The target was a TlpA family protein disulfide reductase from Actinomycetes, possibly a single domain of it: MLSGCATTESDPGEGVEAGYVSGDGSIETWAPADRGEPVELAGTTYEDDQVDLTDWRGDVVVVNFWYAACPPCRAEAPDLAAVAEDYTDEGVHLLGVNHTDDAGTALAFERSFDVPYPSLNDTDAEGVAAMQGVVPLRAMPSTVVLDTEGRVSGRIIGQVQPATLRALIDDTLAEAA

The starting design was a 63-residue minibinder: SLYEKYFPPFNKKEIFELILEFFKDEGLEVTDNLKKQIQELTPEERKMFFEGEFIEWLKKKEQ

Co-folded model of the target and the binder:
């Protein structure tokens, strides 16, 4: 089946089409036929809950790489919280991945910004390794969208523009409809 | 420069200690990992922090 997305015109930073690369390379999307293997990632959140991405197959997953002292991470946090709230019960999960901060620091950040989704305490950097080849090793913040099969449908390097992330989520959701 | 206006002649250690106070006031636990992350900020990230949250915090602290 052809992708359900017809080519549409958009400005850089407003939204993305599958198979698109922005001019500065910060935004990239992949058509379903070009996506790699499903991402495998499991771990413990800072709240001591277990998360395994395979439990979320069938839903879209947004993975955000961050750390508490990161100024652009702090700048985008309210926007990510708003996006997460807008997609409550829409078959979308948001998950942070933080490989450097201790739980006290990470939980304080989450409280300070009213973050409504959990983050993995990724001390062994398995989340970073799982995204190797998709995001540069130390590109923070970075945001990756996984389709309903767990494959990377798009990524955003640097501070998220919420309109861009919403468009990517919506396009990815539409593929499964 | 903006730095000279808002960061009078503090030495590098004094500036770093003020940054730690900022994060403590924000509720973050000041750990060795947090200190390392602050030290590893890029020049662009440091500029963004200094010109945004930090300078506003410093103005309030001086009142």
């Amino acid at each position: 089946m052809l992708s359900g997305c017809a080519t549409t015109e958009s400005d850089p930073g407003e939204g993305v089409e599958a198979g698109y690369v922005s001019g500065d390379g910060s935004i990239e999307t992949w058509a379903p036929a070009d996506r790699g293997e499903p991402v495998e990632l499991a771990g413990t959140t800072y709240e001591d809950d277990q998360v395994d991405l395979t439990d979320w197959r069938g839903d879209v997953v947004v993975v955000n790489f961050w750390y508490a002292a990161c100024p652009p991470c702090r700048a985008e946090a309210p926007d990510l919280a708003a996006v997460a709230e807008d997609y409550t019960d829409e078959g979308v999960h948001l998950l942070g991945v933080n490989h450097t901060d201790d739980a006290g620091t990470a939980l304080a950040f989450e409280r300070s910004f009213d973050v409504p989704y959990p983050s993995l305490n990724d001390t062994d950097a398995e989340g970073v390794a799982a995204m190797q080849g998709v995001v540069p090793l130390r590109a923070m913040p970075s945001t990756v969208v996984l389709d309903t099969e767990g494959r990377v449908s798009g990524r955003i390097i640097g501070q998220v523009q919420p309109a861009t992330l919403r468009a990517l989520i919506d396009d990815t959701l539409a593929e499964a409809a | 420069s903006l730095y000279e206006k808002y960061f009078p002649p503090f030495n590098k250690k004094e500036i770093f200690e003020l940054i730690l106070e900022f994060f403590k006031d924000e509720g973050l636990e000041v750990t060795d990992n947090l200190k390392k992350q602050i030290q590893e900020l890029t020049p662009e990230e440091r500029k963004m922090f200094f010109e945004g949250e930090f300078i506003e915090w410093l103005k309030k602290k001086e009142q």

The site combined a loop segment of the target (Tyr67 to Ala69), the adjoining helix (Pro71, Pro72, Arg74), and a second stretch running from Thr100 into another helix (Thr105, Ala108, Ser112). The binder covered Pro71 with Leu41, Glu45, Met48 and Phe49, and met Arg74 with Phe23, Glu26 and Glu53.

All structures here, and every gain, loss or tie, were computed rather than measured. Each candidate carried one binder mutation and was compared with the incumbent, the best design up to that point.

## Candidate 1: L28K

Leu28, in a binder loop, rested against the target's Thr105 and Ala108. Lysine there was predicted to destabilize the complex severely, and the binder could not be placed reliably. A charge was probably costly in this largely nonpolar spot.

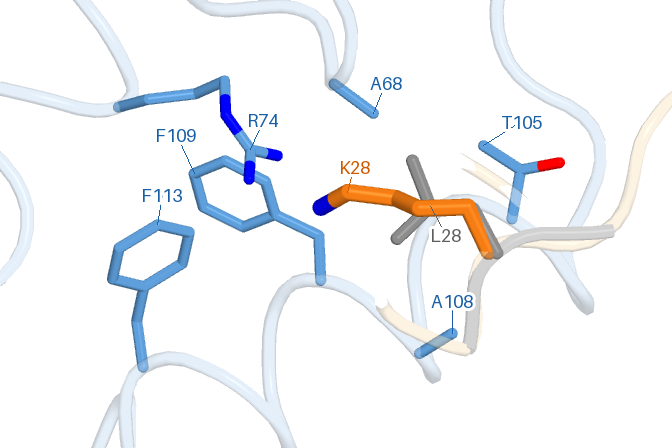
L28K overlaid on the earlier pose near Thr105 and Ala108, with the old side chain gray, the new one orange and target residues blue. The close-ups each come from a single predicted structure, whose polar contacts are dashed; a bond that most other predictions lack is treated as absent in the text.

## Candidate 2: K12S

Lys12, in the binder's second helix, had no lasting contact with the target. With serine, predicted binding was essentially unchanged, and the incumbent stayed. Serine made no steady contact either, which likely explained the tie.

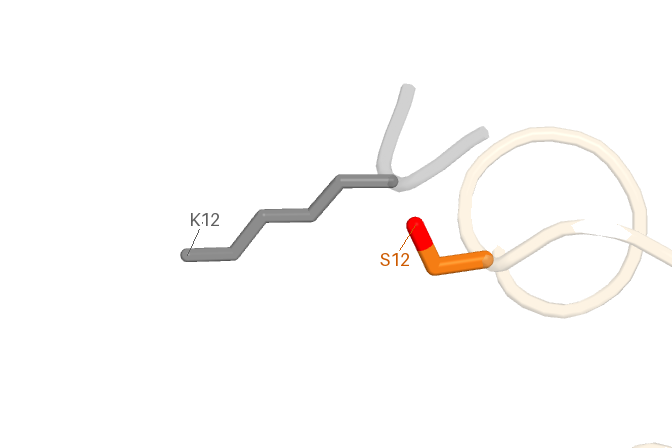
K12S, with no target residue near enough to draw.

## Candidate 3: F23Q

Phe23, in the same helix, lay against the target's Ala69 and Arg74. Predicted affinity fell sharply with glutamine, and no dependable binding arrangement emerged. A flexible amide presumably could not replace a broad, nonpolar ring.

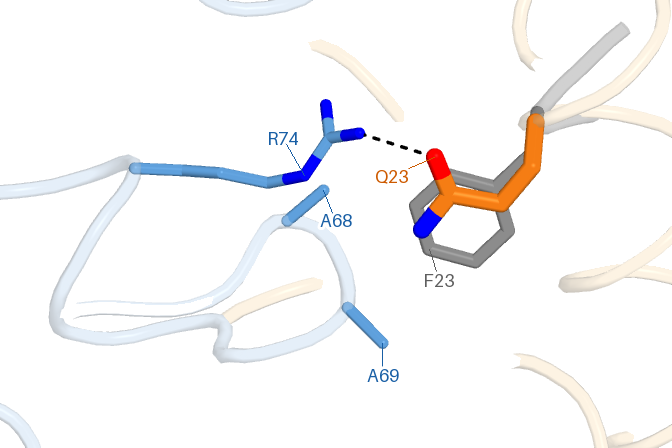
F23Q beside the target's Ala68, Ala69 and Arg74.

## Candidate 4: T31R

The binder's loop residue Thr31 only grazed the target's Asp102 and Thr105. Arginine was computed to be unfavorable, and the binder's position became uncertain. Although an aspartate was nearby, any attraction may have been outweighed by losing threonine, which often caps the start of a helix.

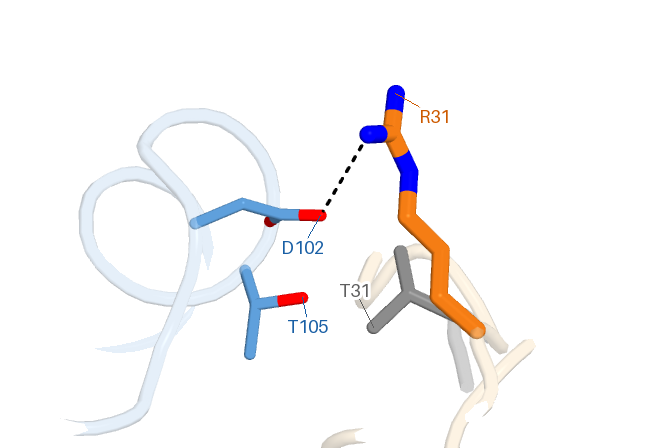
T31R near the target's Asp102 and Thr105.

## Candidate 5: T31I

Isoleucine was next to replace Thr31, at its light contact with the target's Asp102 and Thr105. Predicted binding was much weaker, with no trustworthy placement. Isoleucine kept threonine's branching but lacked its hydroxyl, so both substitutions hinted at a need for a small polar residue just before the binder's third helix.

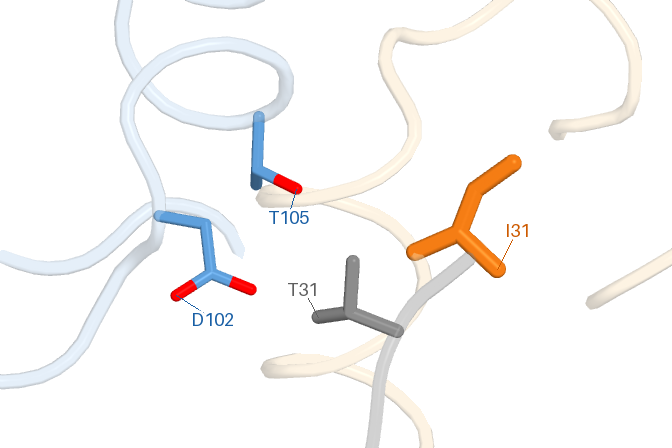
T31I overlaid on the earlier pose, near the target's Asp102 and Thr105.

## Candidate 6: G27R

Gly27, in the loop after the binder's second helix, brushed the target's Ala108. Arginine was predicted to diminish binding and left the docking unresolved. That faint contact explained little, but glycine can adopt backbone angles that strain other residues, and this turn may have required them.

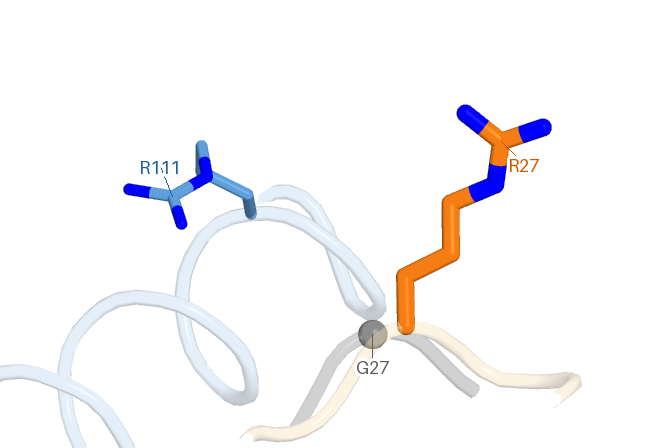
G27R near the target's Arg111.

## Candidate 7: G27V

Valine then took the place of Gly27, at the edge of the target's Ala108. The mutation was computed to be highly unfavorable, and the model could not settle on a complex. This fitted the idea of a glycine-dependent turn, which branched valine would tolerate especially poorly.

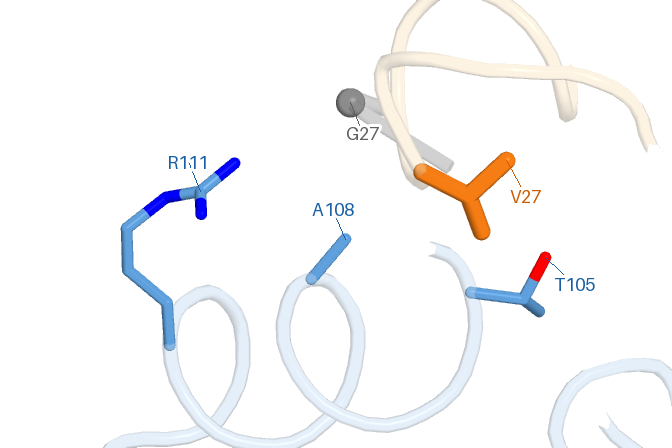
G27V overlaid on the earlier pose, near the target's Thr105, Ala108 and Arg111.

## Candidate 8: L28H

Histidine replaced the binder's Leu28, which leaned on the target's Thr105 and Ala108. Predicted affinity fell steeply, and the binder's location was left in doubt. A flat, polar ring was probably a poor substitute for an aliphatic side chain.

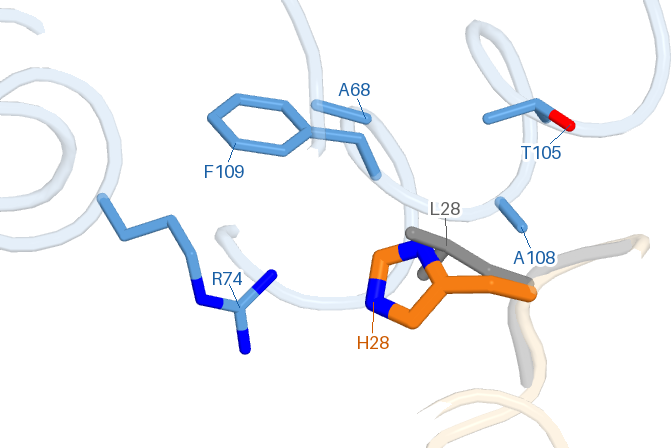
L28H overlaid on the earlier pose, with the target's Thr105, Ala108 and Phe109 among its neighbors.

## Candidate 9: L28E

Leu28, the binder's contact with the target's Thr105 and Ala108, became glutamate. This was predicted to destabilize the complex greatly, and no credible arrangement was found. With both charges and histidine faring badly, polarity itself seemed the problem.

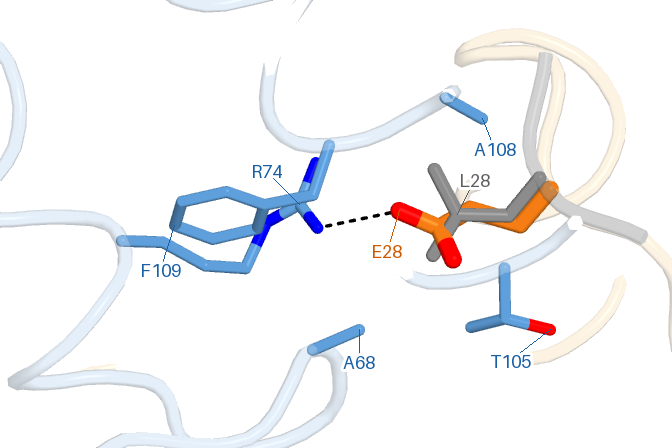
L28E among the target's Ala68, Arg74, Thr105, Ala108 and Phe109.

## Candidate 10: L28I

Leu28 was changed to its isomer, isoleucine, at the same patch formed by the target's Thr105 and Ala108. Predicted binding was much stronger, and this candidate became the incumbent, so later ones carried L28I.

Ile28 kept the contact with Thr105 but not Ala108, while the binder's Glu26 gained one with the target's Ser112. Isoleucine preserved the nonpolar character, and branching closer to the backbone may have seated the loop better. These modest contact changes did not fully explain so large a gain.

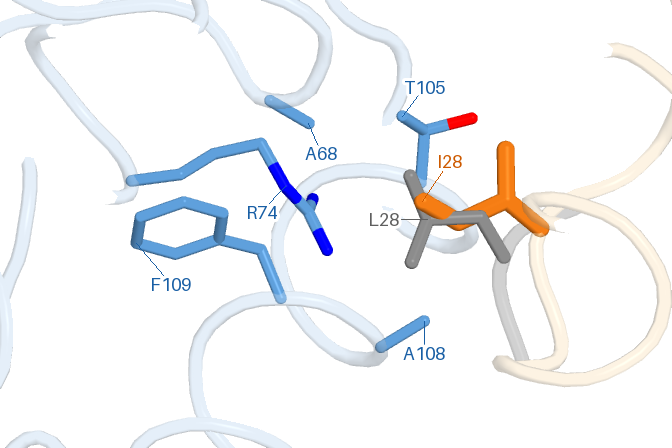
L28I with the target's Thr105, Ala108 and neighboring residues.

## Candidate 11: E26I

Glu26, in the binder's second helix, formed a salt bridge with the target's Arg74 and touched Ser112. Isoleucine was predicted to diminish binding drastically, leaving no reliable docking. It could not pair with arginine, so losing the salt bridge was the likely cause.

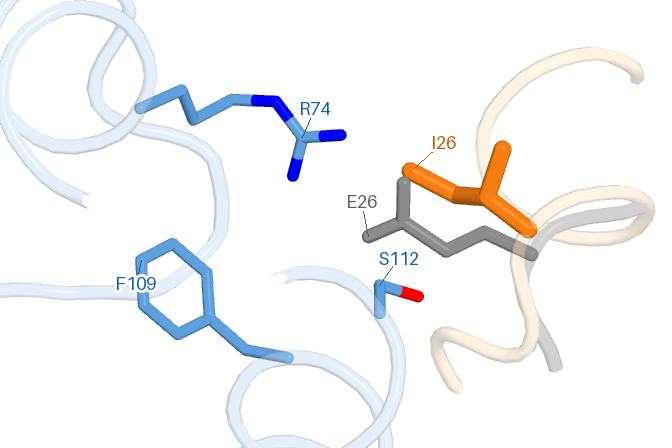
E26I overlaid on the earlier pose, near the target's Arg74, Phe109 and Ser112.

## Candidate 12: F23Y

Tyrosine added a hydroxyl to the binder's Phe23, the ring against the target's Ala69 and Arg74. Predicted affinity fell a long way, and the geometry of the complex became uncertain. Taken with F23Q, this suggested a snug site where a polar group found no room or no partner.

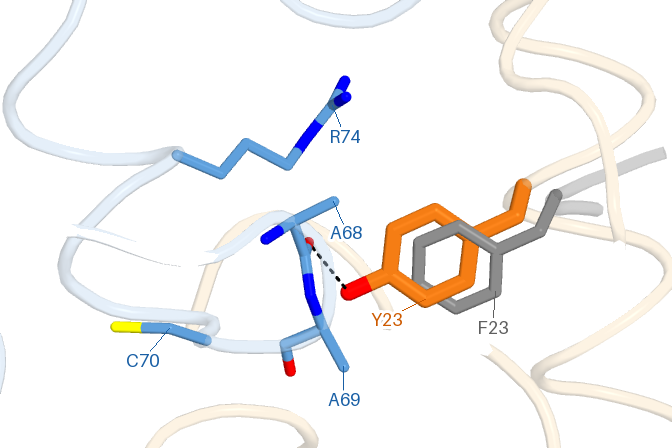
F23Y beside the target's Ala68, Ala69, Cys70 and Arg74.

## Candidate 13: L34A

Leu34, in the binder's third helix, made only glancing contact with the target's Ala69. Shortening it to alanine was computed to be strongly unfavorable.

Ala34 now touched the target's Tyr67, Ile28 reached Ala68, and the binder's Glu29 made a backbone hydrogen bond to Thr105. However, the binder lost Glu26's contact with Ser112, Glu45's with Pro71, and Asn33's hydrogen bond to the Thr100 backbone. Such scattered changes suggested that leucine had braced the binder's interface from within.

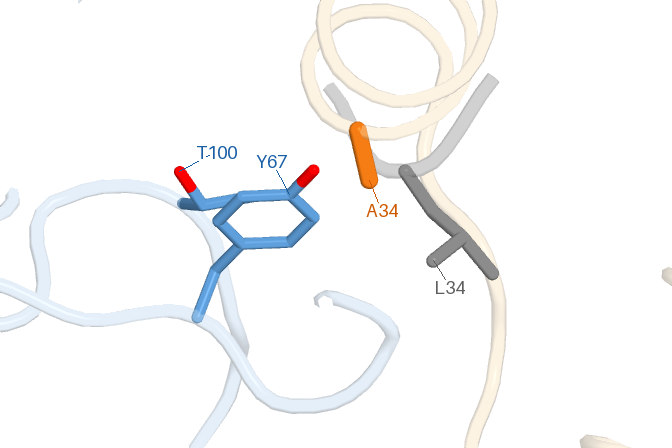
L34A near the target's Tyr67 and Thr100, with the old binder overlaid on the new pose.

## Candidate 14: L41A

Leu41, in the loop before the binder's fourth helix, sat against the target's Pro71. With alanine, predicted binding was far weaker and the binder had no well-defined position. A methyl group was probably too small to cover the proline ring.

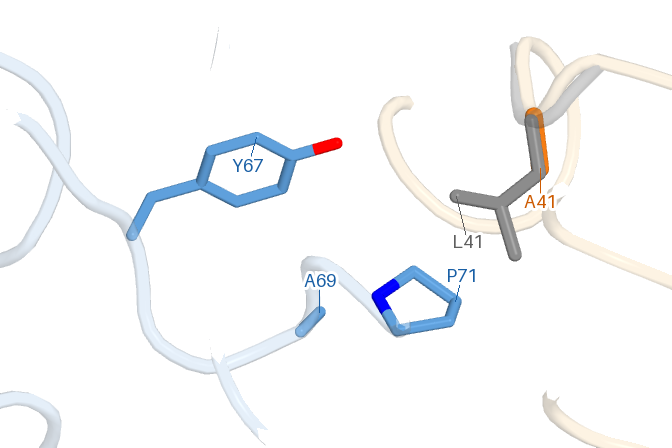
L41A overlaid on the earlier pose, near the target's Tyr67, Ala69 and Pro71.

## Candidate 15: M48F

Met48, in the binder's fourth helix, lay across the target's Pro71 and Pro72. Phenylalanine was predicted to destabilize the complex substantially, and no convincing placement resulted. Both residues are hydrophobic, so shape was the likelier issue: methionine could bend around the prolines where a rigid ring might not.

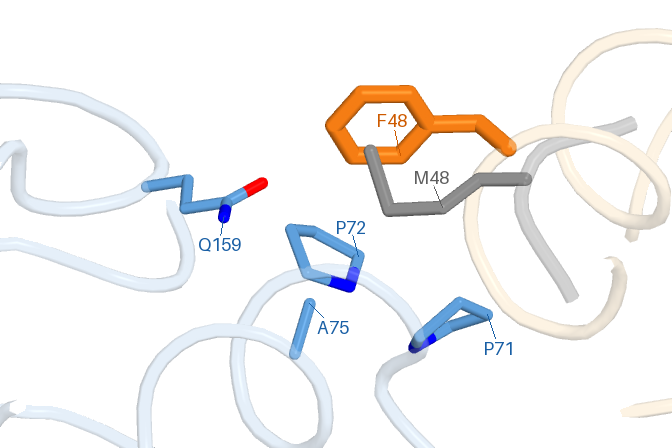
M48F overlaid on the earlier pose, near the target's Pro71, Pro72, Ala75 and Gln159.

## Candidate 16: Q37F

In the incumbent, Gln37 of the third helix touched the target's Tyr67 and hydrogen-bonded to Thr100. Predicted affinity fell heavily with phenylalanine. The binder docked differently, putting Phe37 against the target's Ala68, Ala108, Phe109, Ser112 and Phe113. The ring may have suited that hydrophobic patch better than glutamine's partly polar setting, at the expense of the original interface.

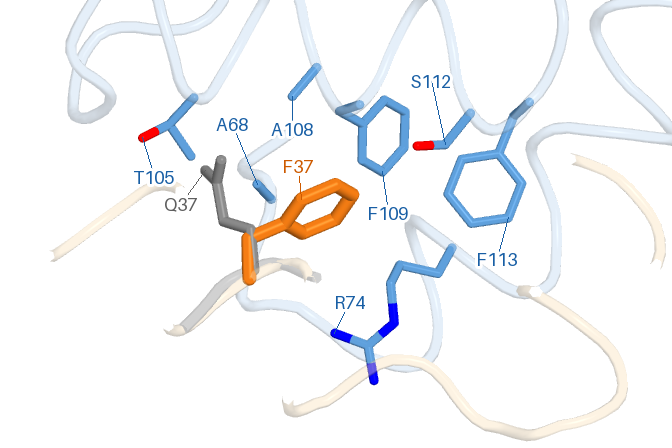
Q37F near the target's Ala108, Phe109 and Phe113, with the old binder overlaid on the new pose.

## Candidate 17: L41Y

Tyrosine replaced Leu41, the binder's loop contact with the target's Pro71. The mutation was predicted to boost binding, and this candidate became the incumbent.

Tyr41 still lay on Pro71 and added a hydrogen bond to the target's Ala69 backbone, although the binder's Asn33 and Gln37 lost their hydrogen bonds to Thr100. Aromatic rings stack well on proline, so tyrosine plausibly supplied the coverage that alanine lacked, along with a polar anchor.

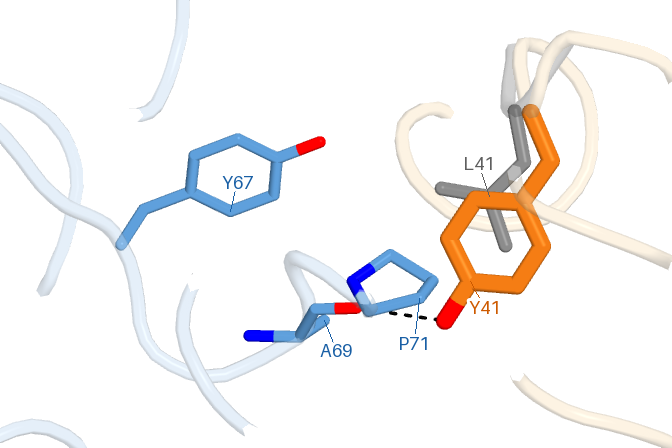
L41Y beside the target's Tyr67, Ala69 and Pro71.

## The resulting design

The best design overall carried L28I and L41Y: SLYEKYFPPFNKKEIFELILEFFKDEGIEVTDNLKKQIQEYTPEERKMFFEGEFIEWLKKKEQ

Its predicted binding was much stronger than the starting design's, and its interface was modelled with confidence.

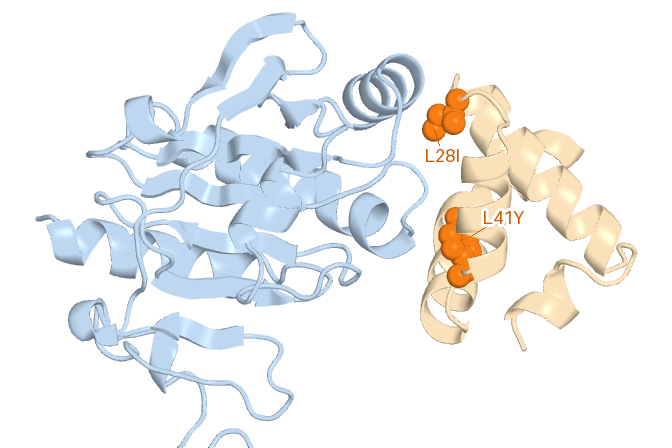
The whole final complex, with the target pale blue, the binder pale orange and the mutated side chains as orange spheres.

## What the predictions favored

Around the target's Pro71 and Pro72, the predictions favored broad, well-fitted coverage. Binder position 41 did best with tyrosine, which also reached the Ala69 backbone, and position 48 preferred methionine to phenylalanine. Glu45 and Phe49 completed this cluster but were never varied.

At the target's Arg74, they favored an acidic partner at binder position 26 and a nonpolar ring at 23. The binder's Glu53 salt bridge and Phe22 contact were also present in the final model, though untested. Against the target's Thr105, position 28 called for an aliphatic side chain, with isoleucine well ahead of leucine.

The binder's Gly27, Thr31 and Leu34 were best retained despite their faint contacts, probably because they shaped the binding face. Gln37 was preferred to phenylalanine beside the target's Tyr67, while position 12 tolerated serine. The changes to avoid, according to these predictions, were polar groups at 23 or 28, loss of the charge at 26, larger residues at 27 or 31, alanine at 34 or 41, and phenylalanine at 37 or 48.